# Reading an Interface: A Minibinder Against the Toxin HigB-2

How does a small protein hold a surface that is greasy in the middle and charged at the rim? The target is HigB-2, a bacterial toxin from the HigB family, whose members act in toxin–antitoxin pairs. Its site offers leucines, isoleucines and aromatic rings, fringed by glutamates, glutamines and other polar groups. A binder has to cover the first kind of surface without stranding the second.

Target sequence: MKSIFVESTIFEKYRESYLTDDEFSLFQAELMSDPKKGEVIQGTGGLRKIRVAGKDKGKRGGSRVIYYFLDDLQRFYLLTIYSKNEMSDLTADQKKQLKAFMEAWRNEQS

Starting minibinder, 65 residues: MKRFTFDLGNGDTVVIVKRRDRVEVHIDERTRDPEKRRRARGLRDLLLSLAEFQPPRPVIVRVRR

Co-folded model of the target and the binder:
């Protein structure tokens, strides 16, 4: 069974600031062995968040990645990577809009 | 045409418009405070990433400051 990782342009841009190549490889291996390890962000239509140990050894919390796993294709979409102070909890309205967007996106996948 | 509006919580707004032939991302960056800008980066970038992965159509990003 083979998994495919699709990095957004934004994720690719920031990844090296948060993870070494080795740390990223370990993260990918972790997701391949347990694709649903990231916690579903309730109300968003299936977006998942996972904490990843990063370059900044000794800091608690590390980096976060938001991703989507498309089970039918065994495909991960790596959407953004950030630190705790770069994203707040999503509001109910933000979640509602994300869910509508994700549902429209899924309906358009072949 | 489908339209999705996101208030980033810091005074900035992102609107994604899905048209038949393109996806438009309109970013209204009204905040001047770097800390408020930074706290919304994760969501802002999530939205840009989601727009990027739409079915094959050009994605046009417009930023207003």
């Amino acid at each position: 069974m083979k998994s495919i990782f699709v990095e957004s342009t934004i994720f690719e841009k920031y990844r090296e600031s948060y993870l070494t190549d080795d740390e990223f490889s370990l993260f990918q291996a972790e997701l391949m062995s347990d694709p649903k390890k990231g916690e579903v962000i309730q109300g968003t239509g299936g977006l998942r968040k996972i904490r990843v140990a990063g370059k900044d050894k000794g800091k608690r919390g590390g980096s976060r990645v938001i991703y989507y796993f498309l089970d039918d294709l065994q495909r991960f979409y790596l959407l953004t990577i950030y630190s705790k102070n770069e994203m707040s909890d999503l509001t109910a309205d933000q979640k509602k809009q994300l869910k509508a967007f994700m549902e429209a996106w899924r309906n358009e996948q072949s | 045409m489908k339209r999705f509006t996101f208030d980033l919580g810091n005074g900035d707004t992102v609107v994604i418009v899905k048209r038949r032939d393109r996806v438009e991302v309109h970013i209204d960056e009204r905040t001047r405070d770097p800390e408020k800008r930074r706290r919304a980066r994760g969501l802002r970038d999530l939205l840009l990433s989601l727009a990027e992965f739409q079915p094959p159509r050009p994605v046009i990003v417009r930023v207003r400051r």

The binder lays its first helix over the target's Ile10, Ile66 and Leu79, while its first two strands and a loop sit near the target's Phe101 and Glu108. All structures and binding outcomes here are computed; none has been tested at the bench. Each variant is compared with the reference, the best design so far, which at first is the starting design.

## First strand and helix core

The first variant carries phenylalanine 4 to proline, leucine 8 to phenylalanine, arginine 38 to glutamine and leucine 46 to glycine. With these on the binder, predicted binding is far down against the reference, which stays in place. In the reference, Phe4 lies on the target's Ala100 and Phe101, and Leu46 fills space beside the target's Ile66, Leu79 and Leu98. The model finds no dependable placement for the variant, so its new contacts cannot be read. Glycine's missing side chain may contribute, but four changes came together.

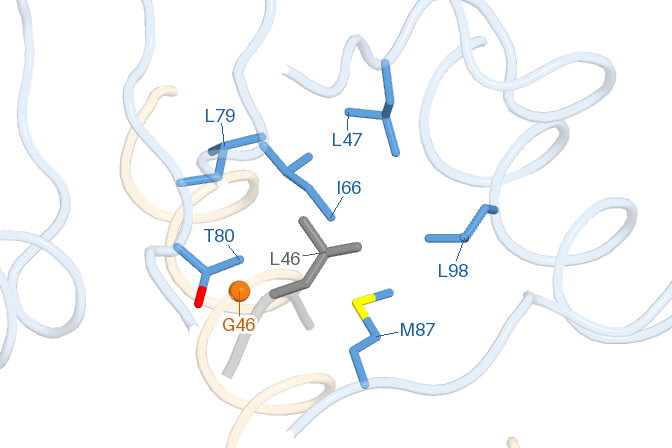
Leucine 46 to glycine, laid onto the earlier design's pose, near the target's Ile66, Leu79 and Leu98; old side chain gray, new one orange, target residues blue. Dashes in these pictures mark polar contacts in a single prediction; the discussion ignores those that don't recur across predictions.

Next come arginine 38 to glutamine and glutamate 52 to lysine. Owing to this pair, the complex is predicted to stay about as strong as before, and the reference is kept. Gln38 still rests on the target's Glu86 but loses Asn85. Glu52 hydrogen-bonds to the target's Thr9 and touches Ser8; Lys52 gives these up and leans on the target's Ile10. The binder's Phe53 gains contact with the target's Trp105, which may offset the loss.

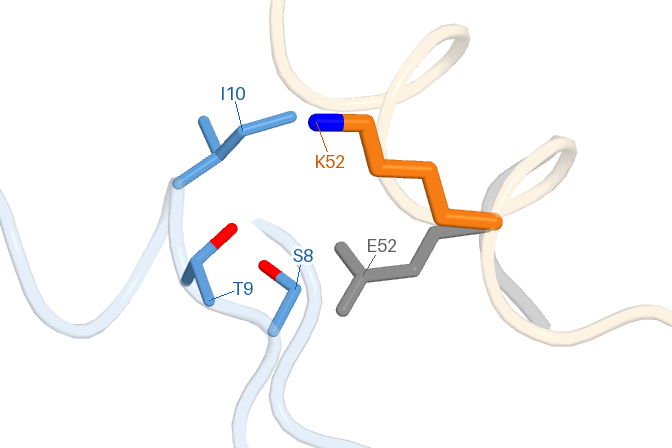
Glutamate 52 to lysine, beside the target's Ser8, Thr9 and Ile10.

Another variant joins phenylalanine 6 to methionine with alanine 51 to glutamate. It looks like a worse binder than the reference in the predictions, so the starting design stands. Met6 keeps the target's Gln97 and Leu98 and adds Gln94. Glu51, like Ala51, only grazes the target's Phe101. Some hydrogen bonds vanish, including that from the backbone of Thr5 to the target's Gln97, while others form. The contacts give no clear reason; a charge placed near an aromatic ring is one possible cost.

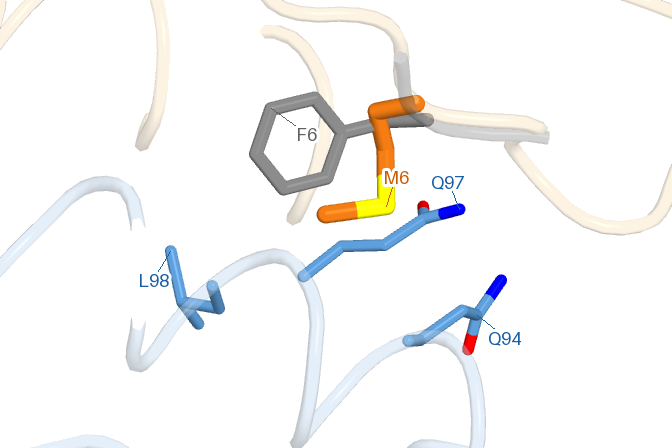
Phenylalanine 6 to methionine, near the target's Gln94, Gln97 and Leu98.

Now take lysine 18 to valine with leucine 46 to phenylalanine. Should both be adopted, the target is predicted to be held more weakly, and the reference does not change. Phe46 reaches more of the target, adding Leu47 and Thr80 to Ile66, Leu79 and Leu98. Val18, however, merely brushes the target's Phe101, where Lys18 had formed a salt bridge with the target's Glu108. Losing that pairing of opposite charges is a likely part of the cost.

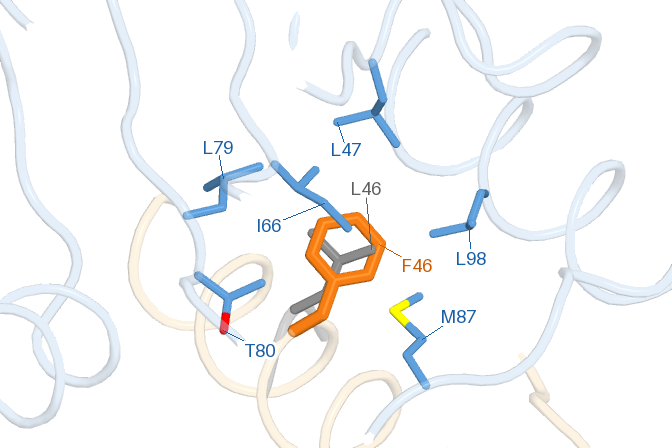
Leucine 46 to phenylalanine, among the target's Leu47, Ile66, Leu79, Thr80 and Leu98.

## The helix face and its polar rim

Four substitutions share the next variant: arginine 38 to glutamine, alanine 40 to serine, leucine 48 to asparagine and glutamate 52 to aspartate. Note that together they are expected to weaken the complex with the target; the reference holds. Asp52 keeps its hydrogen bonds to the target's Thr9, and Ser40 sits as lightly near Glu86 as Ala40 did. Gln38 now only skims the target's Asn85 and Glu86. Asn48 still meets the target's Ile10, but a polar amide is probably a poorer partner there than leucine.

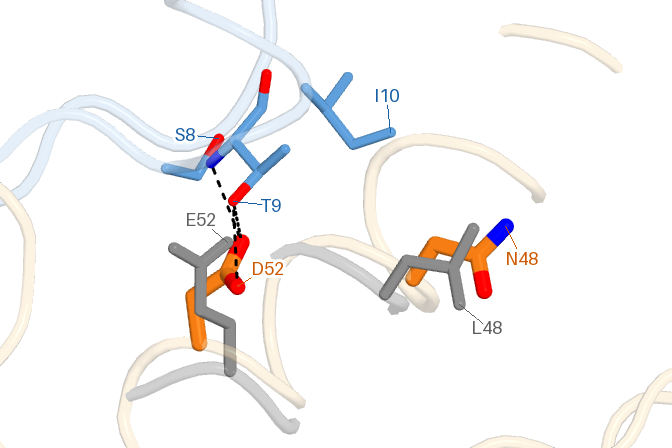
Glutamate 52 to aspartate and leucine 48 to asparagine, by the target's Ser8, Thr9 and Ile10.

Consider phenylalanine 4 to histidine, lysine 18 to phenylalanine, arginine 38 to phenylalanine and alanine 51 to arginine. With this set on the binder, predicted binding falls far below the reference, still the starting design. His4 and Phe38 keep their predecessors' neighbors, and Arg51 finds no lasting partner on the target. Phe18 lies against the target's Phe101 but cannot form the salt bridge that Lys18 made with Glu108. That lost charge may again matter, though the variant doesn't isolate it.

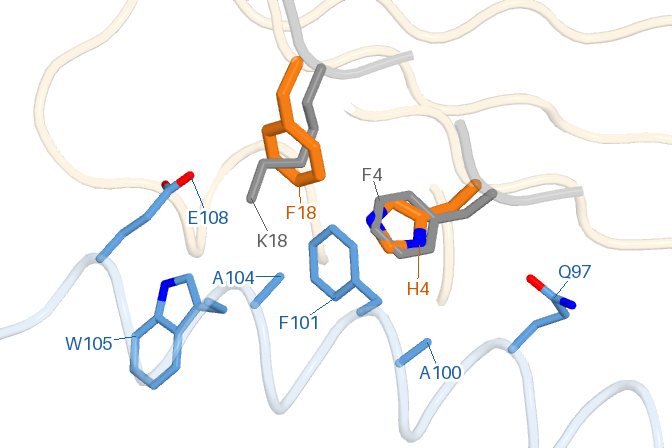
Phenylalanine 4 to histidine and lysine 18 to phenylalanine, near the target's Ala100, Phe101 and Glu108.

The next pair is phenylalanine 6 to leucine and leucine 47 to phenylalanine. Owing to these, the modelled complex remains about as strong as before, and the reference is unchanged. Leu6 gives up the target's Gln97 and Leu98 for Gln94. Phe47, replacing a leucine that hardly met the target, covers Leu98 and Phe101. One plausible reading is that the larger ring at 47 makes up for the smaller side chain at 6.

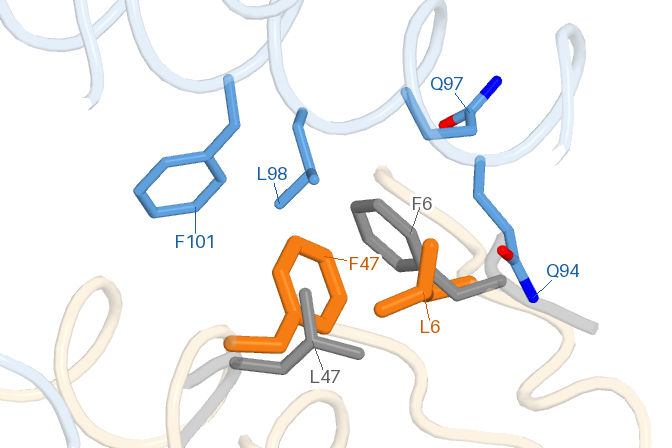
Phenylalanine 6 to leucine and leucine 47 to phenylalanine, near the target's Gln94, Gln97, Leu98 and Phe101.

Leucine 50 to tryptophan is paired with glutamate 52 to tyrosine. By prediction, this variant looks like neither a better nor a worse binder than the reference, which stays. Trp50 keeps the target's Leu79, Phe101 and Met102 and adds Tyr68, Tyr77 and Trp105. Tyr52 loses the hydrogen bonds to Thr9 and settles on the target's Ile10. The broad new aromatic contact may be paid for by the lost polar ones.

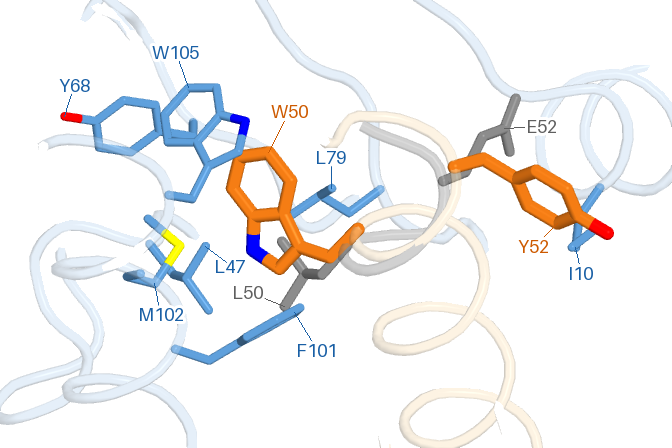
Leucine 50 to tryptophan and glutamate 52 to tyrosine, near the target's Ile10, Tyr68, Leu79, Phe101 and Trp105.

Then phenylalanine 4 to leucine appears with arginine 41 to glutamine. Should the two be adopted, the target is predicted to be held more weakly, so the reference persists. Leu4 keeps the target's Phe101 but loses Ala100. Arg41 had a salt bridge with the target's Glu86, a hydrogen bond to Tyr18 and another to the backbone of Ile81; Gln41 has only a faint touch on Glu86. A neutral side chain cannot replace that salt bridge, a probable part of the loss.

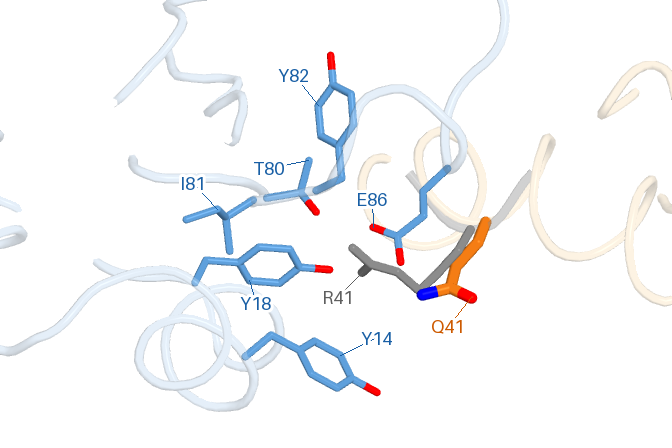
Arginine 41 to glutamine, near the target's Tyr14, Tyr18, Ile81 and Glu86.

## Strand, helix end and the aromatic corner

Here phenylalanine 4 to methionine, phenylalanine 6 to leucine, serine 49 to glycine and alanine 51 to arginine arrive together. Note that they are expected to weaken the complex greatly; the starting design remains the reference. Met4 exchanges the target's Ala100 for Gln97 while keeping Phe101. Arg51 again has no stable partner. Gly49 loses the hydrogen bonds Ser49 made to the target's Ser8 and the backbone of Leu79. Having no side chain, it also covers little of Leu79, one possible cost among several.

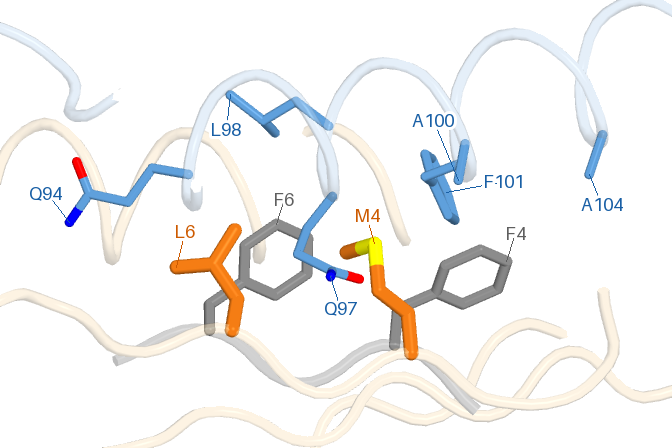
Phenylalanine 4 to methionine and phenylalanine 6 to leucine, near the target's Gln94, Gln97, Ala100 and Phe101.

Another foursome is phenylalanine 6 to tryptophan, aspartate 7 to glutamate, serine 49 to tyrosine and phenylalanine 53 to leucine. With these on the binder, predicted binding is about level with the reference, which is retained. Trp6 spreads over the target's Gln94, Gln97, Leu98 and Phe101, and Glu7 keeps the backbone hydrogen bond to Gln94. Tyr49 covers the target's Ser8 and Leu79. Leu53 touches Tyr77 and Trp105 but leaves Val6, Ser8 and Leu79. Gains and losses seem to balance.

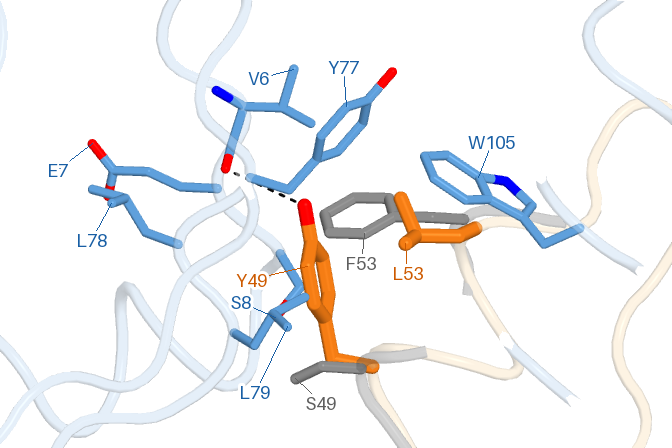
Phenylalanine 53 to leucine and serine 49 to tyrosine, near the target's Val6, Ser8, Tyr77, Leu79 and Trp105.

Arginine 38 to valine now accompanies glutamate 52 to glutamine. Owing to this pair, the complex is predicted to hold about as well as before, and the reference stays. Val38 keeps the target's Glu86 and loses Asn85. Gln52 preserves every contact of Glu52, including the hydrogen bonds to Thr9, which suggests that similar size and polarity suffice there without the charge.

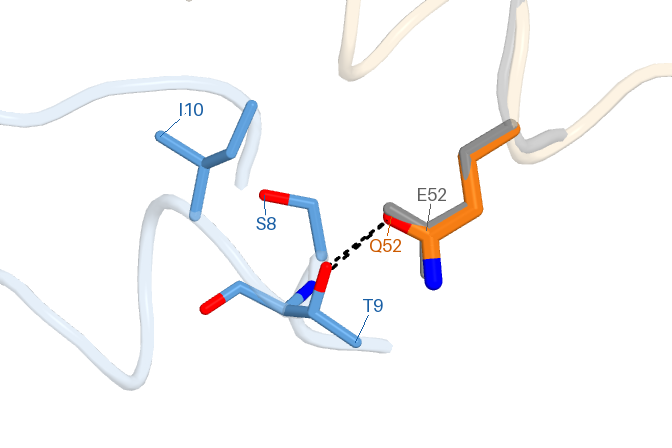
Glutamate 52 to glutamine, beside the target's Ser8, Thr9 and Ile10.

The following variant has lysine 2 to leucine, arginine 39 to glutamate, aspartate 45 to leucine and glutamine 54 to phenylalanine. It looks like a better binder than the reference in the predictions, and becomes the new reference. Leu2 stays at the margin near the target's Ala104, and Glu39 keeps the backbone hydrogen bond to Met87. Leu45 adds Tyr14 to the target's Ile10, and Phe54 extends from Phe101 to Ala104, Trp105 and Glu108. Nonpolar side chains plausibly suit these greasy patches better, though the four effects are not separated.

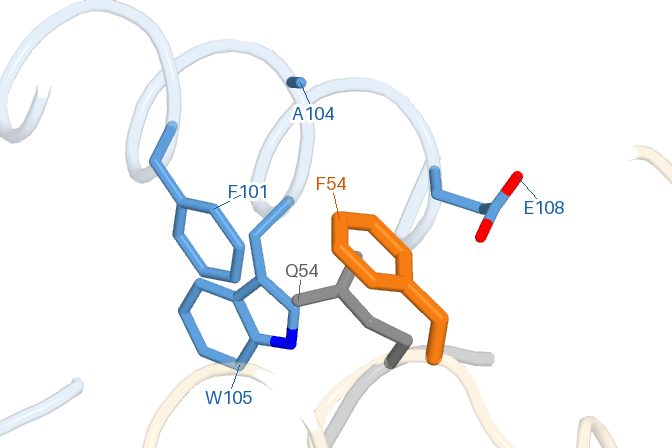
Glutamine 54 to phenylalanine, near the target's Phe101, Ala104, Trp105 and Glu108.

On this new reference, serine 49 to alanine joins phenylalanine 53 to leucine. Should both be adopted, the target is predicted to be held more tightly, so this variant takes over as the reference. Ala49 stays against the target's Ile10 and Leu79 but loses the serine's hydrogen bonds. Leu53 keeps Tyr77, Trp105 and its backbone hydrogen bond to Trp105, but not Leu79. The contact list shrinks, so it does not explain the gain; a small nonpolar side chain may simply suit Ile10 and Leu79.

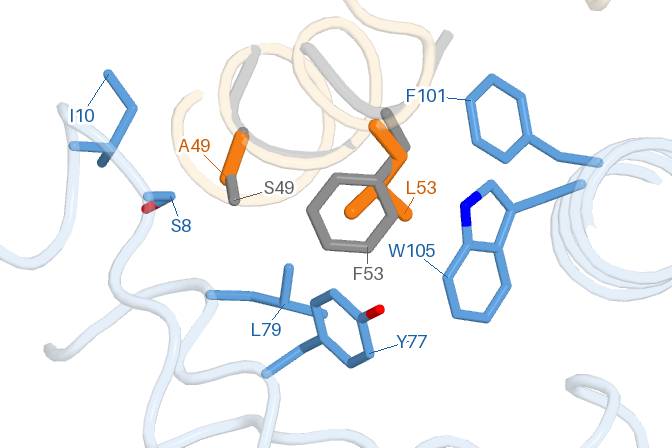
Phenylalanine 53 to leucine and serine 49 to alanine, near the target's Ile10, Tyr77, Leu79 and Trp105.

Phenylalanine 6 to leucine, leucine 8 to glycine, glutamate 52 to lysine and leucine 53 to isoleucine come next. Note that this set is expected to weaken the complex greatly; the reference is kept. Ile53 even adds the target's Leu79, while Lys52 retains just one hydrogen bond to Thr9 and Leu6 keeps only Gln97. The backbone hydrogen bonds of Thr5 to Gln97 and Arg41 to Glu86 disappear. Glycine's flexibility at position 8 might unsettle the loop, but nothing here isolates it.

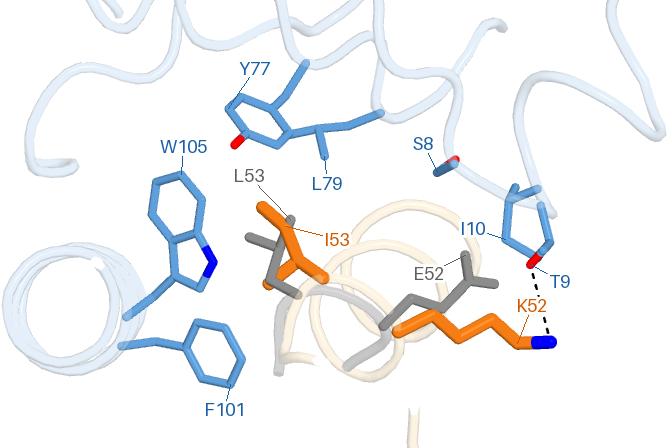
Leucine 53 to isoleucine and glutamate 52 to lysine, near the target's Ser8, Thr9, Tyr77, Leu79 and Trp105.

Finally, threonine 5 to aspartate is combined with glutamate 39 to arginine. With both on the binder, predicted binding is about level with the reference, which therefore remains. Asp5 keeps the backbone hydrogen bond to the target's Gln97. Arg39 keeps the one to Ser88 but not that to Met87. Since both positions work through their backbones, their side chains probably matter less.

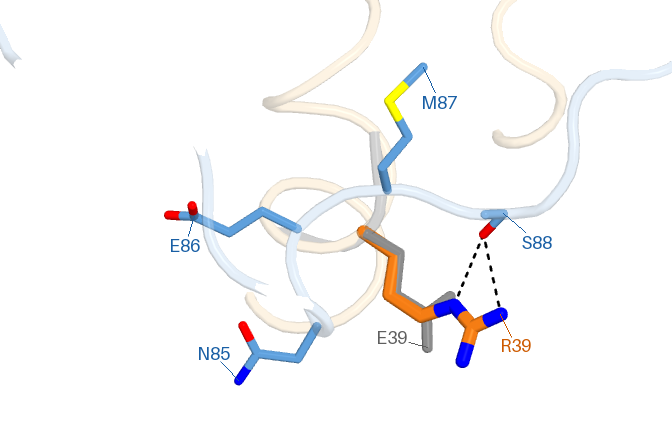
Glutamate 39 to arginine, near the target's Asn85, Glu86, Met87 and Ser88.

The overall best is thus the variant with Ala49 and Leu53, which also carries Leu2, Glu39, Leu45 and Phe54. It is predicted to bind far better than the starting design.

Final binder sequence: MLRFTFDLGNGDTVVIVKRRDRVEVHIDERTRDPEKRREARGLRLLLLALAELFPPRPVIVRVRR

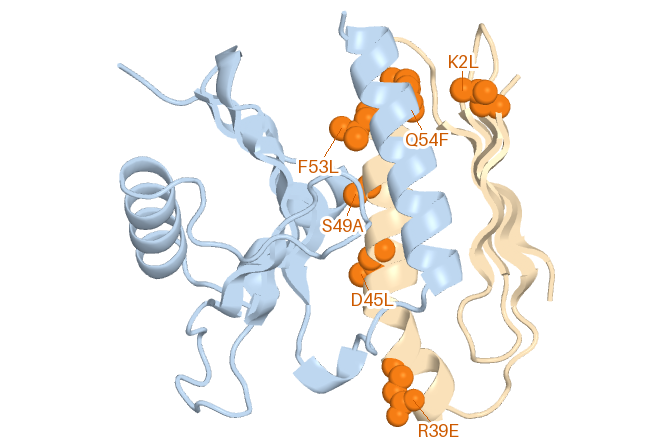
The whole final complex, target pale blue and binder pale orange, with side chains that differ from the start as orange spheres.

## What this target wants from a binder

The predictions favor a nonpolar helix face. Leu46 covers the target's Ile66 and Leu79, and Leu45, Leu48 and Ala49 gather around Ile10. At the far end, Leu53 and Phe54 meet the target's Trp105, with Phe54 also on Phe101. On the first strand, Phe4 is worth keeping: every variant that replaced it fared worse, though never alone. Position 6 is more forgiving, since leucine and tryptophan each appeared in a variant that held level.

Charge belongs at the rim. Lys18 facing the target's Glu108, and Arg41 facing Glu86, look valuable, because variants that neutralized either were predicted to be weaker. Positions 38 and 52 tolerate several side chains, and 5 and 39 seem to contribute mainly through their backbones.

What to avoid follows with less certainty, as the changes came in groups: glycine at 46 or 49, a polar side chain at 48, and a charged one at 51, beside the target's Phe101.